# Swapping side chains on a minibinder for a dienelactone hydrolase domain

The target is Dienelactone hydrolase domain-containing protein.

Target sequence: MLRETIDIPTSAGTAEAYVTRPDEHDHPGVLLYMDAIGIRPRLRDMADRIAGWGYVVMVPNLFYRDGTIDDLQPRVDLTVAGNREAFFAEAMPRVHALVPELAAADADIYVHRLQHLPGVRDSPIGCVGYCMGGALSLRSAGLHSNAVAAAASFHGGNLVTDAETSPHLIATRSRARLYLGHADNDPSMPRDKIAVLESAFESAGLLFVSKVYPEAAHGFTMADTPVYQEDGAERHFTALEDLFHHGLMQ

Starting binder: MKMTPEEIREYIKKNYPELYEAYKKARAEGKLLELKNSSLDYEERIMLAVIALYDEDATEEELKQLR

Backbone model:
Amino acid sequence: MLRETIDIPTSAGTAEAYVTRPDEHDHPGVLLYMDAIGIRPRLRDMADRIAGWGYVVMVPNLFYRDGTIDDLQPRVDLTVAGNREAFFAEAMPRVHALVPELAAADADIYVHRLQHLPGVRDSPIGCVGYCMGGALSLRSAGLHSNAVAAAASFHGGNLVTDAETSPHLIATRSRARLYLGHADNDPSMPRDKIAVLESAFESAGLLFVSKVYPEAAHGFTMADTPVYQEDGAERHFTALEDLFHHGLMQ
Amino acid sequence: MKMTPEEIREYIKKNYPELYEAYKKARAEGKLLELKNSSLDYEERIMLAVIALYDEDATEEELKQLR
Repeated sequence: MLRETIDIPTSAGTAEAYVTRPDEHDHPGVLLYMDAIGIRPRLRDMADRIAGWGYVVMVPNLFYRDGTIDDLQPRVDLTVAGNREAFFAEAMPRVHALVPELAAADADIYVHRLQHLPGVRDSPIGCVGYCMGGALSLRSAGLHSNAVAAAASFHGGNLVTDAETSPHLIATRSRARLYLGHADNDPSMPRDKIAVLESAFESAGLLFVSKVYPEAAHGFTMADTPVYQEDGAERHFTALEDLFHHGLMQ
Repeated sequence: MKMTPEEIREYIKKNYPELYEAYKKARAEGKLLELKNSSLDYEERIMLAVIALYDEDATEEELKQLR
């Protein structure tokens, strides 16, 4: 497993990105959009696992305007009472500052950088996102429909909004295979909003799978949090591996 | 960006004024759990717990209800 942190120049500064790959050979590229907790040991382990299936995985620091990966990662055990909430008190302003226009401009840069990384196959890429990253994954699939052949959202928040930039609307432009793993106990994506998303995707003729993960809370894939659900996290890896195999390897 | 507790309280009041007022009302009436289980979205539920964490008058039991 080859691991590195690279620098991605932007007009607003330098965005660090974690890059992981199984070996020096050519592989399809995968863009992984982080949650609001960011790049830390758990997220790197998840990226490494995805790379182990035969991909070059790039994980950009979405909050590069606020600090480096090291500056922003949690320094305390998020499973200890109060620590996750205290961390989100500092992280939520970063989330709010990353408005759709800025996120879209950054995504253009990330897609381009991934496509031009040494050892990334000249072929369509995959996207996957967690929490806030789920919305970004769906948006990227729509905005980069010629580049993205597979995209997934897991415990995504605010996938259905009233804005023209709503992830569920932008994603209708996609030509990708899509997978959505919704958290069961997630007030930002209740069953009625899931139904709105599914109806929009059906009407647009998208190739998608949408599943509610029983009893799962928002963030259920994250082993470094108190909301971790191991069975749901393993199920998400199985679904993601299958999605990328069918979308990127064939 | 590192914020003091006072800066976090001011951020909350500026950016979540309706949630902040709902928190104060619910706390005064002993209805914090009812507020948590209302139609709040995920961000609002997280920020409700944050509001309580930075409320110097909140009890440990109230914090536990909102986690």

All structures here are computed, and every verdict on binding is a prediction from a modeled interface, with nothing measured.

## 1. What do Tyr11Val and Leu53Tyr do to the binder?

Result: The score is about level, so the starting design remains the reference, the best design so far.

Val11 still rests on target Pro93 but cannot hydrogen-bond to target His96 as the tyrosine does, and binder Tyr16 loses its bond to that histidine too. Tyr53 keeps contact with target Glu85 and trades Ala86 for Gly82. New contacts, from binder Met3 to target Glu90 and binder Val50 to target Phe88, may offset the losses.

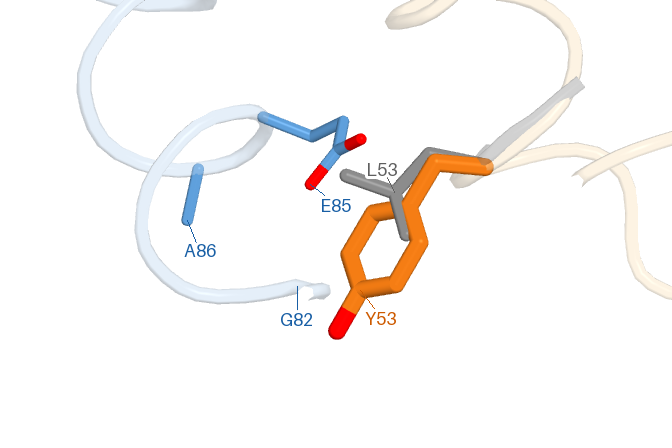
Leu53Tyr beside target Gly82, Glu85 and Ala86, with the old side chain gray, the new one orange and target residues blue. In every panel, a dashed line is a polar contact in that particular model; some don't hold up in repeat predictions, and the text doesn't count them.

## 2. How does Val50Thr fare?

Result: It is inferior by the score and is dropped.

Val50, on the binder's fourth helix, sits against target Ala89. Threonine has a similar shape but replaces a methyl with a hydroxyl, which plausibly suits this nonpolar spot poorly. The variant has no dependable docked structure to confirm that.

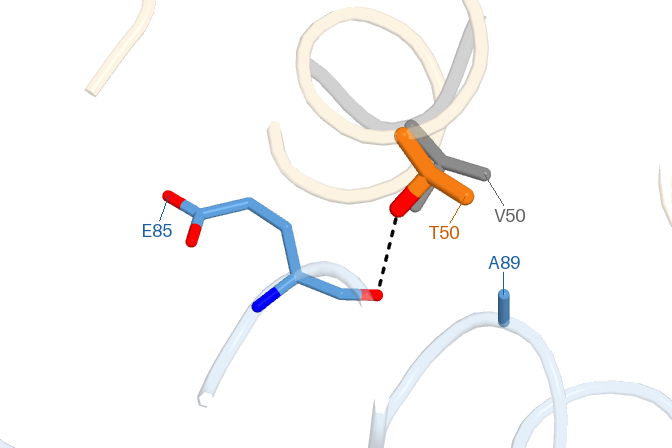
Val50Thr with target Glu85 and Ala89.

## 3. What follows from Leu40Pro, Tyr42Glu, Glu43Met and Leu53Glu?

Result: A predicted loss, and the reference stands.

In the reference, binder Leu40 grazes target Pro187, Tyr42 leans on target His218, Glu43 touches target Met92 and hydrogen-bonds to His96, and Leu53 covers target Glu85 and Ala86. The swaps remove a ring and a hydrogen-bond partner, and may put an acid beside Glu85. The variant's placement is uncertain, and no single swap can be blamed.

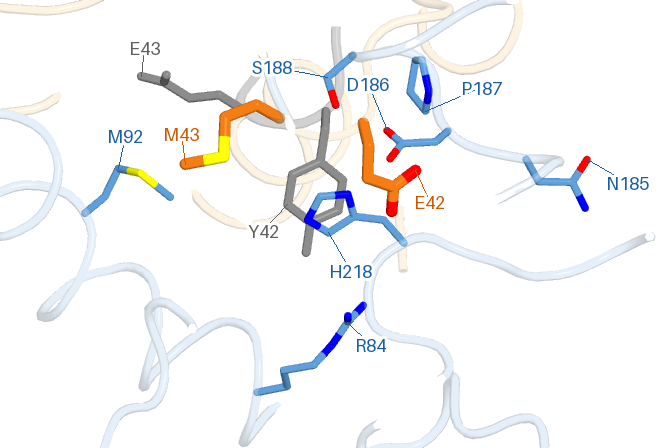
Tyr42Glu and Glu43Met laid onto the reference pose, near target Met92, Pro187 and His218.

## 4. What about Leu33Ala, Leu40Thr, Tyr42Glu and Glu43Phe?

Result: This set is inferior by the score and is set aside.

Binder Leu33 has no lasting target contact, and Leu40 has very little. As in step 3, the ring at 42 and the acid at 43 both disappear, and the binding mode becomes unclear. That overlap suggests one or both matter.

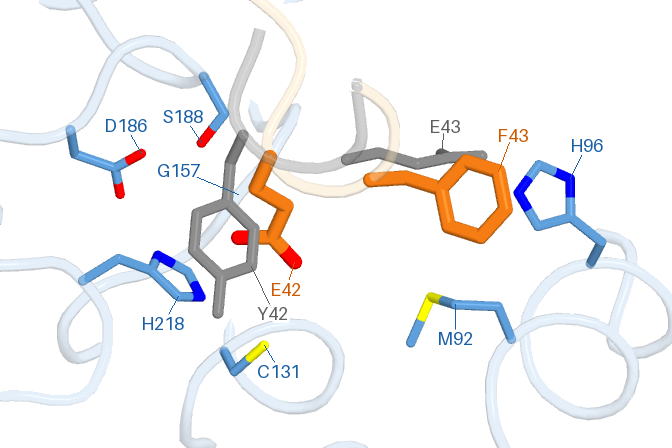
Tyr42Glu and Glu43Phe with target residues including Met92, His96 and His218.

## 5. Where do Tyr42Trp and Val50Ala take the design?

Result: To a predicted gain, making this the new reference.

Trp42 keeps the contact with target His218, and its larger ring system also reaches target Phe88. Ala50 only brushes target Glu85 and Ala89. Binder Ile46 and Ala49 now meet Glu85 and Met47 meets Ala89, while binder Ile8 and Tyr54 leave Ala89.

A wider aromatic surface and a smaller, still nonpolar residue at 50 may let the helix settle more snugly, though their contributions cannot be separated.

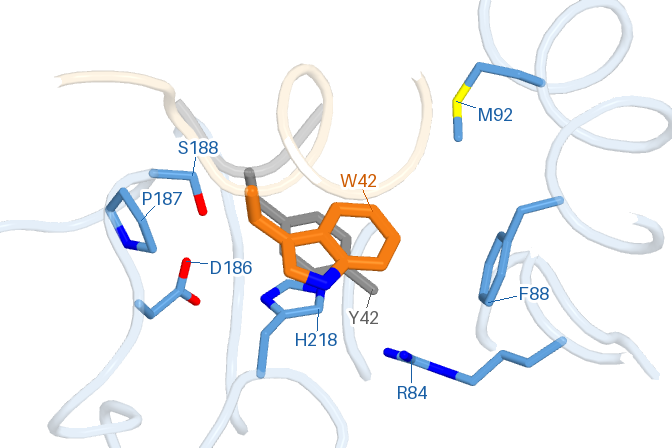
Tyr42Trp with target residues including Phe88, Met92 and His218.

## 6. What does Ala49Tyr change?

Result: The score marks it as inferior, so alanine stays.

Both residues lie against target Glu85, and the ring finds no additional partner. Binder Met3, Tyr11 and Ala50 even gain packing against the target, so the contacts do not explain the loss.

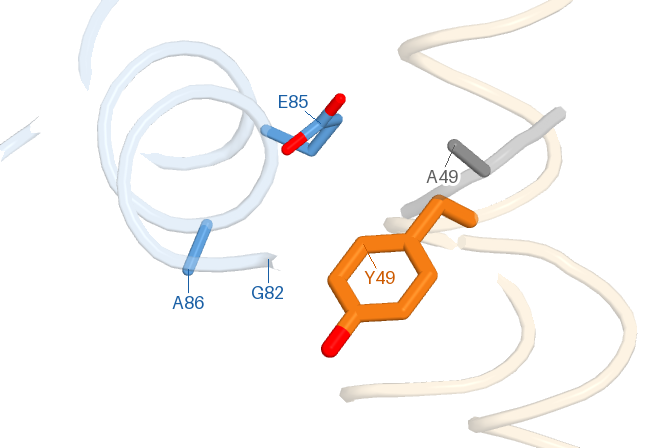
Ala49Tyr beside target Gly82, Glu85 and Ala86.

## 7. How do Leu53Pro and Arg67Gln play out?

Result: A large predicted loss, and neither is kept.

Binder Leu53 rests on target Ala86, and Arg67, at the chain's end, on target Ala81. The variant cannot be docked with confidence. Proline is the likelier culprit, since it lacks the backbone NH that a helix uses for hydrogen bonding, but it is not tested alone.

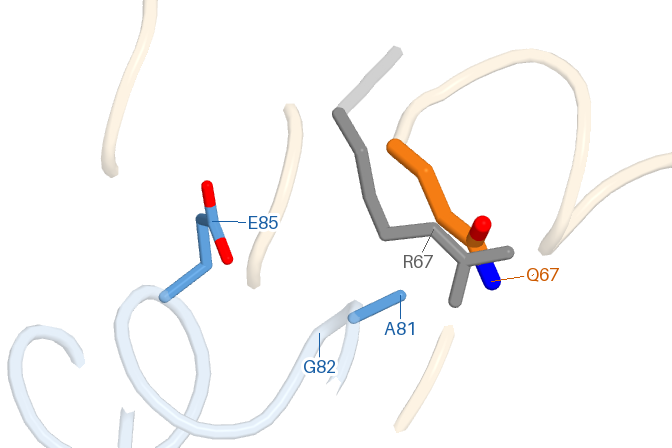
Arg67Gln near target Ala81, Gly82 and Glu85.

## 8. What happens with Lys2His?

Result: The variant is superior by the score and becomes the reference.

Lys2, in the binder's opening loop, hardly reaches target Glu90. His2 hydrogen-bonds to both Glu90 and target Arg75 and lies against the arginine. The backbone of binder Met3 gains a bond to Glu90 as well. Histidine can both donate and accept hydrogen bonds, which probably suits a site where an acid and a base sit close together.

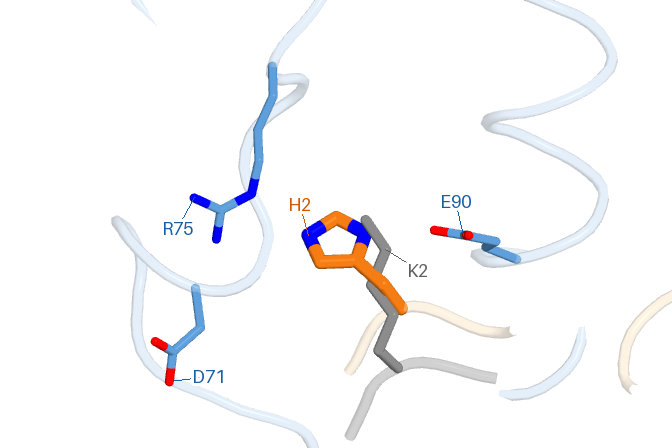
Lys2His with target Asp71, Arg75 and Glu90.

## 9. What is the effect of Pro17Lys?

Result: A predicted gain, and Lys17 is carried forward.

Neither residue makes steady contact with the target from this spot in the binder's second helix, so the contacts offer no explanation. An indirect effect on the backbone near binder Tyr16 is conceivable.

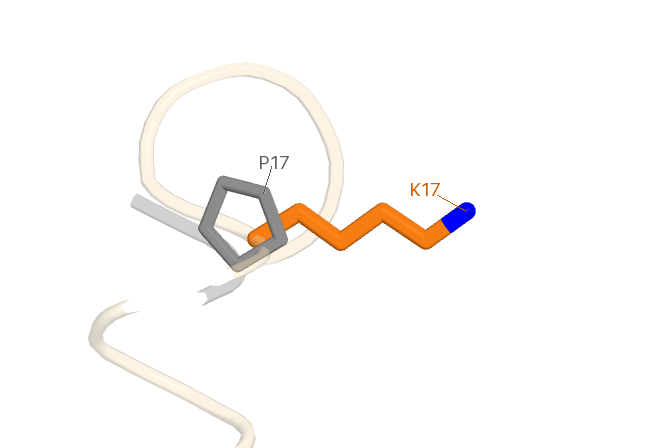
Pro17Lys, with no target residue close enough to be drawn.

## 10. What comes of Met1His, Ala52Gly and Arg67Ile?

Result: Together they are superior by the score, and all three enter the reference.

Binder Met1 touches target Asp71, whereas His1 forms a backbone-to-backbone hydrogen bond with target Asp66. Ile67 keeps the arginine's contact with target Ala81 and adds Gly82, a patch of small residues that should suit a nonpolar side chain. Binder position 52 stays clear of the target. The credit belongs to the group.

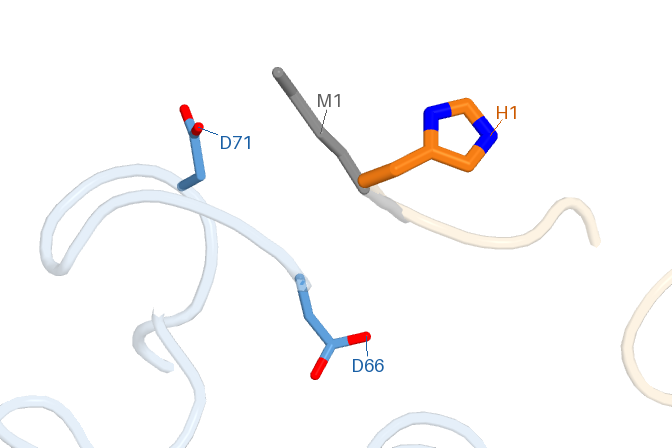
Met1His beside target Asp66 and Asp71.

## 11. How does the design respond to Tyr16Lys, Glu43Trp and Ile46Val?

Result: With a large predicted loss, leaving the reference unchanged.

Binder Tyr16 and Glu43 both hydrogen-bond to target His96, and Ile46 lies across target Glu85 and Phe88. The swaps replace both histidine partners and shorten the side chain facing Phe88. Any of this could matter, and the model finds no reliable arrangement to inspect.

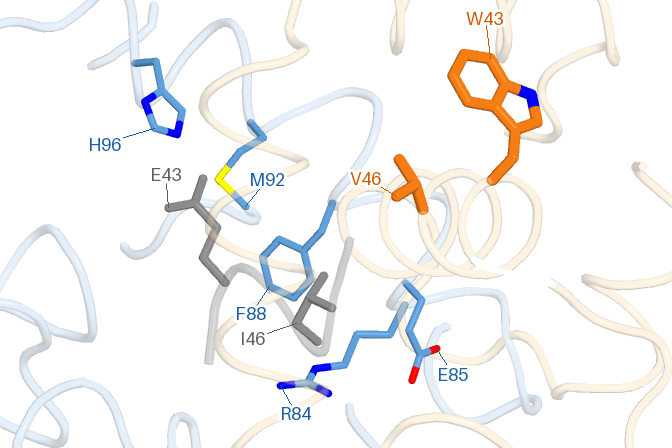
Glu43Trp and Ile46Val laid onto the reference pose, near target Glu85, Phe88, Met92 and His96.

## 12. What do Ile46Phe, Met47Phe and Ala49Arg bring?

Result: They are far inferior by the score and are discarded.

All three binder positions face the same target helix: Ile46 at Glu85 and Phe88, Met47 at Ala89 and Met92, and Ala49 at Glu85. Enlarging them together may overcrowd the interface, even though arginine could in principle pair with Glu85. With the docking unresolved, this remains an inference.

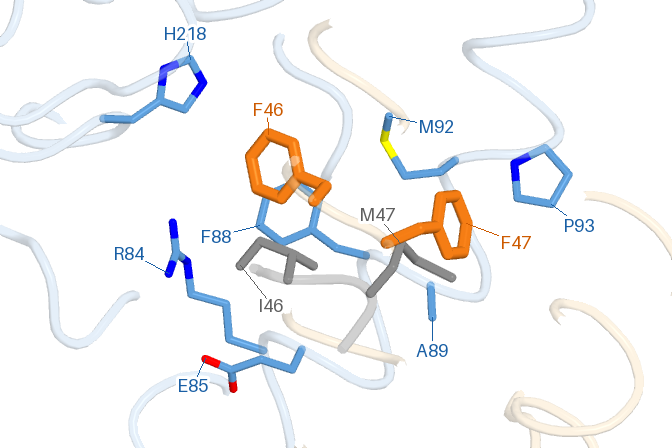
Met47Phe and Ile46Phe with target residues including Glu85, Phe88, Ala89 and Met92.

## 13. How does Tyr54Thr compare?

Result: This single swap produces a large predicted loss, so tyrosine stays.

In the current reference, binder Tyr54 covers target Ala86 and Ala89 and hydrogen-bonds to the backbone of Ala86. Threonine also has a hydroxyl, but is probably too short to make that bond or cover the alanines. The variant has no trustworthy pose.

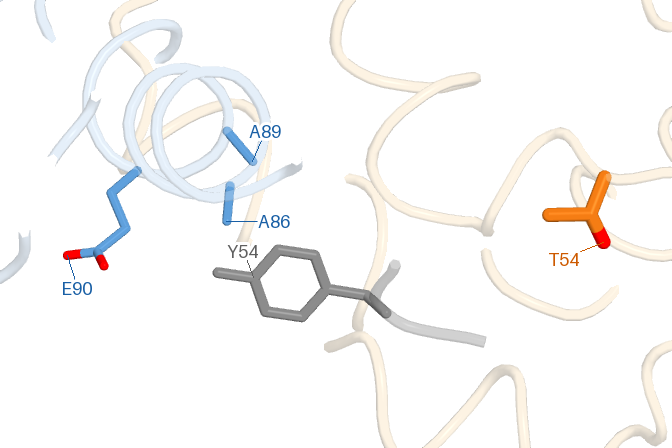
Tyr54Thr laid onto the reference pose, near target Ala86, Ala89 and Glu90.

## 14. Where do His1Met and Glu43Met lead?

Result: The pair is far inferior by the score and is not adopted.

Binder Met1 preserves the backbone bond to target Asp66, so that bond does not require histidine. Met43 still touches target Met92 but loses the hydrogen bond to His96. New contacts from binder Tyr11 and Tyr16 to that histidine do not rescue the design. Since earlier references carry Met1, losing Glu43 is the more likely cause.

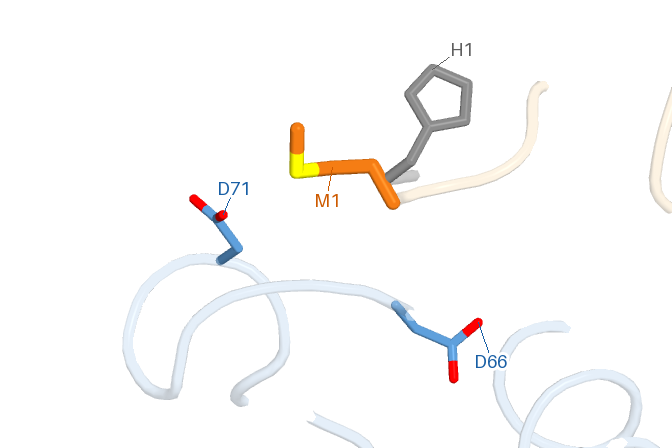
His1Met near target Asp66 and Asp71.

## 15. What happens under Tyr16Phe, Arg45Met and Ala49Ser?

Result: A predicted loss, and the reference holds.

Lacking a hydroxyl, binder Phe16 exchanges a hydrogen bond to target His96 for packing on His96 and Met92. Met45 sits more fully on target Pro187 than the arginine does, and Ser49 stays on target Glu85. Binder Tyr11 gains a bond to His96 and contact with Met92. The missing Tyr16 bond may contribute, but step 1 loses it with no net cost, so the cause is unsettled.

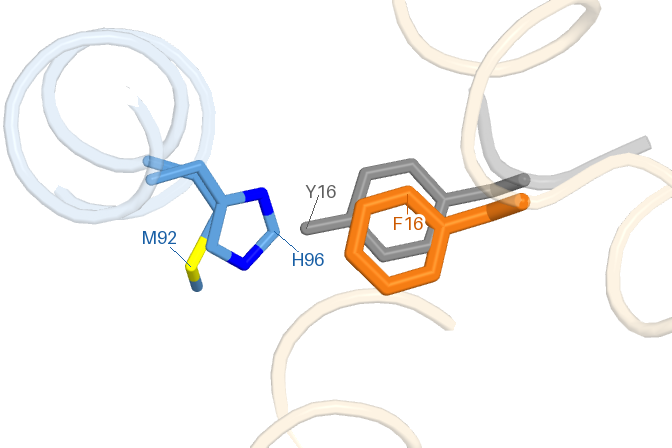
Tyr16Phe with target Met92 and His96.

## 16. What do His2Arg, Pro5Ala, Arg27Lys and Leu53Ile do?

Result: The combination is superior by the score and takes over as the reference.

In the outgoing reference, binder His2 hydrogen-bonds to target Glu90 and the backbone of Asp71. Arg2 instead forms a salt bridge with Glu90 and lies along target Arg75. The bridge may outweigh repulsion from nearby target Arg75 and Arg94. Binder Ile53 keeps target Gly82 and Ala86 but lets go of Glu85, while binder positions 5 and 27 make no steady contact. No swap is isolated here.

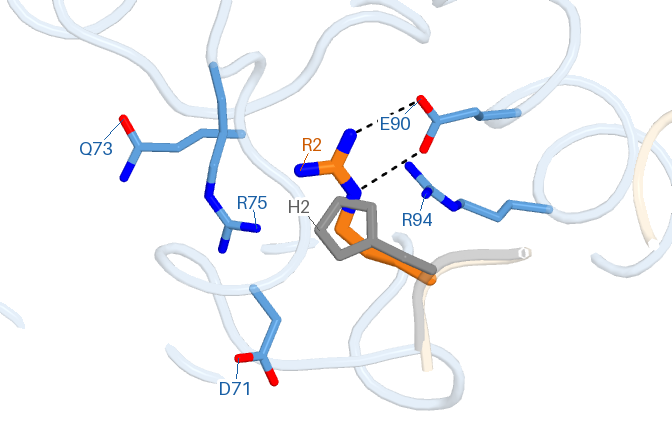
His2Arg among target Asp71, Gln73, Arg75, Glu90 and Arg94.

## What does this target want from a binder?

The step 16 design is the best overall. It is far superior to the start by the score, and its interface is predicted with confidence.

Final binder: HRMTAEEIREYIKKNYKELYEAYKKAKAEGKLLELKNSSLDWEERIMLAAIGIYDEDATEEELKQLI

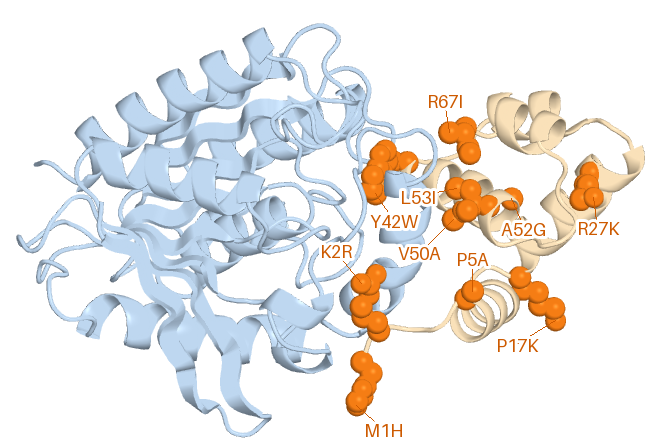
The whole final complex, with the target pale blue, the binder pale orange and side chains that differ from the start as orange spheres.

The predictions favor a close fit between the binder's fourth helix and the target stretch from Gly82 to His96. They favor a large aromatic at binder position 42, spanning target Phe88 and His218, and medium hydrophobic residues at 46, 47 and 53. Alanine suits 49 and 50, and Ile67 covers target Ala81 and Gly82. Tyr54, lying over target Ala86 and Ala89, has strong support from a single swap.

The favored polar contacts are binder Glu43 and, less certainly, Tyr16 bonding to target His96, plus histidine or arginine at binder position 2 engaging target Glu90. Lysine is preferred to proline at binder position 17, for unclear reasons.

The predictions argue against threonine at binder positions 50 and 54, and tyrosine at 49. On the weaker evidence of combined swaps, they also discourage an acid at 42, proline at 53, added bulk across 46, 47 and 49, and any hydrophobic replacement for Glu43.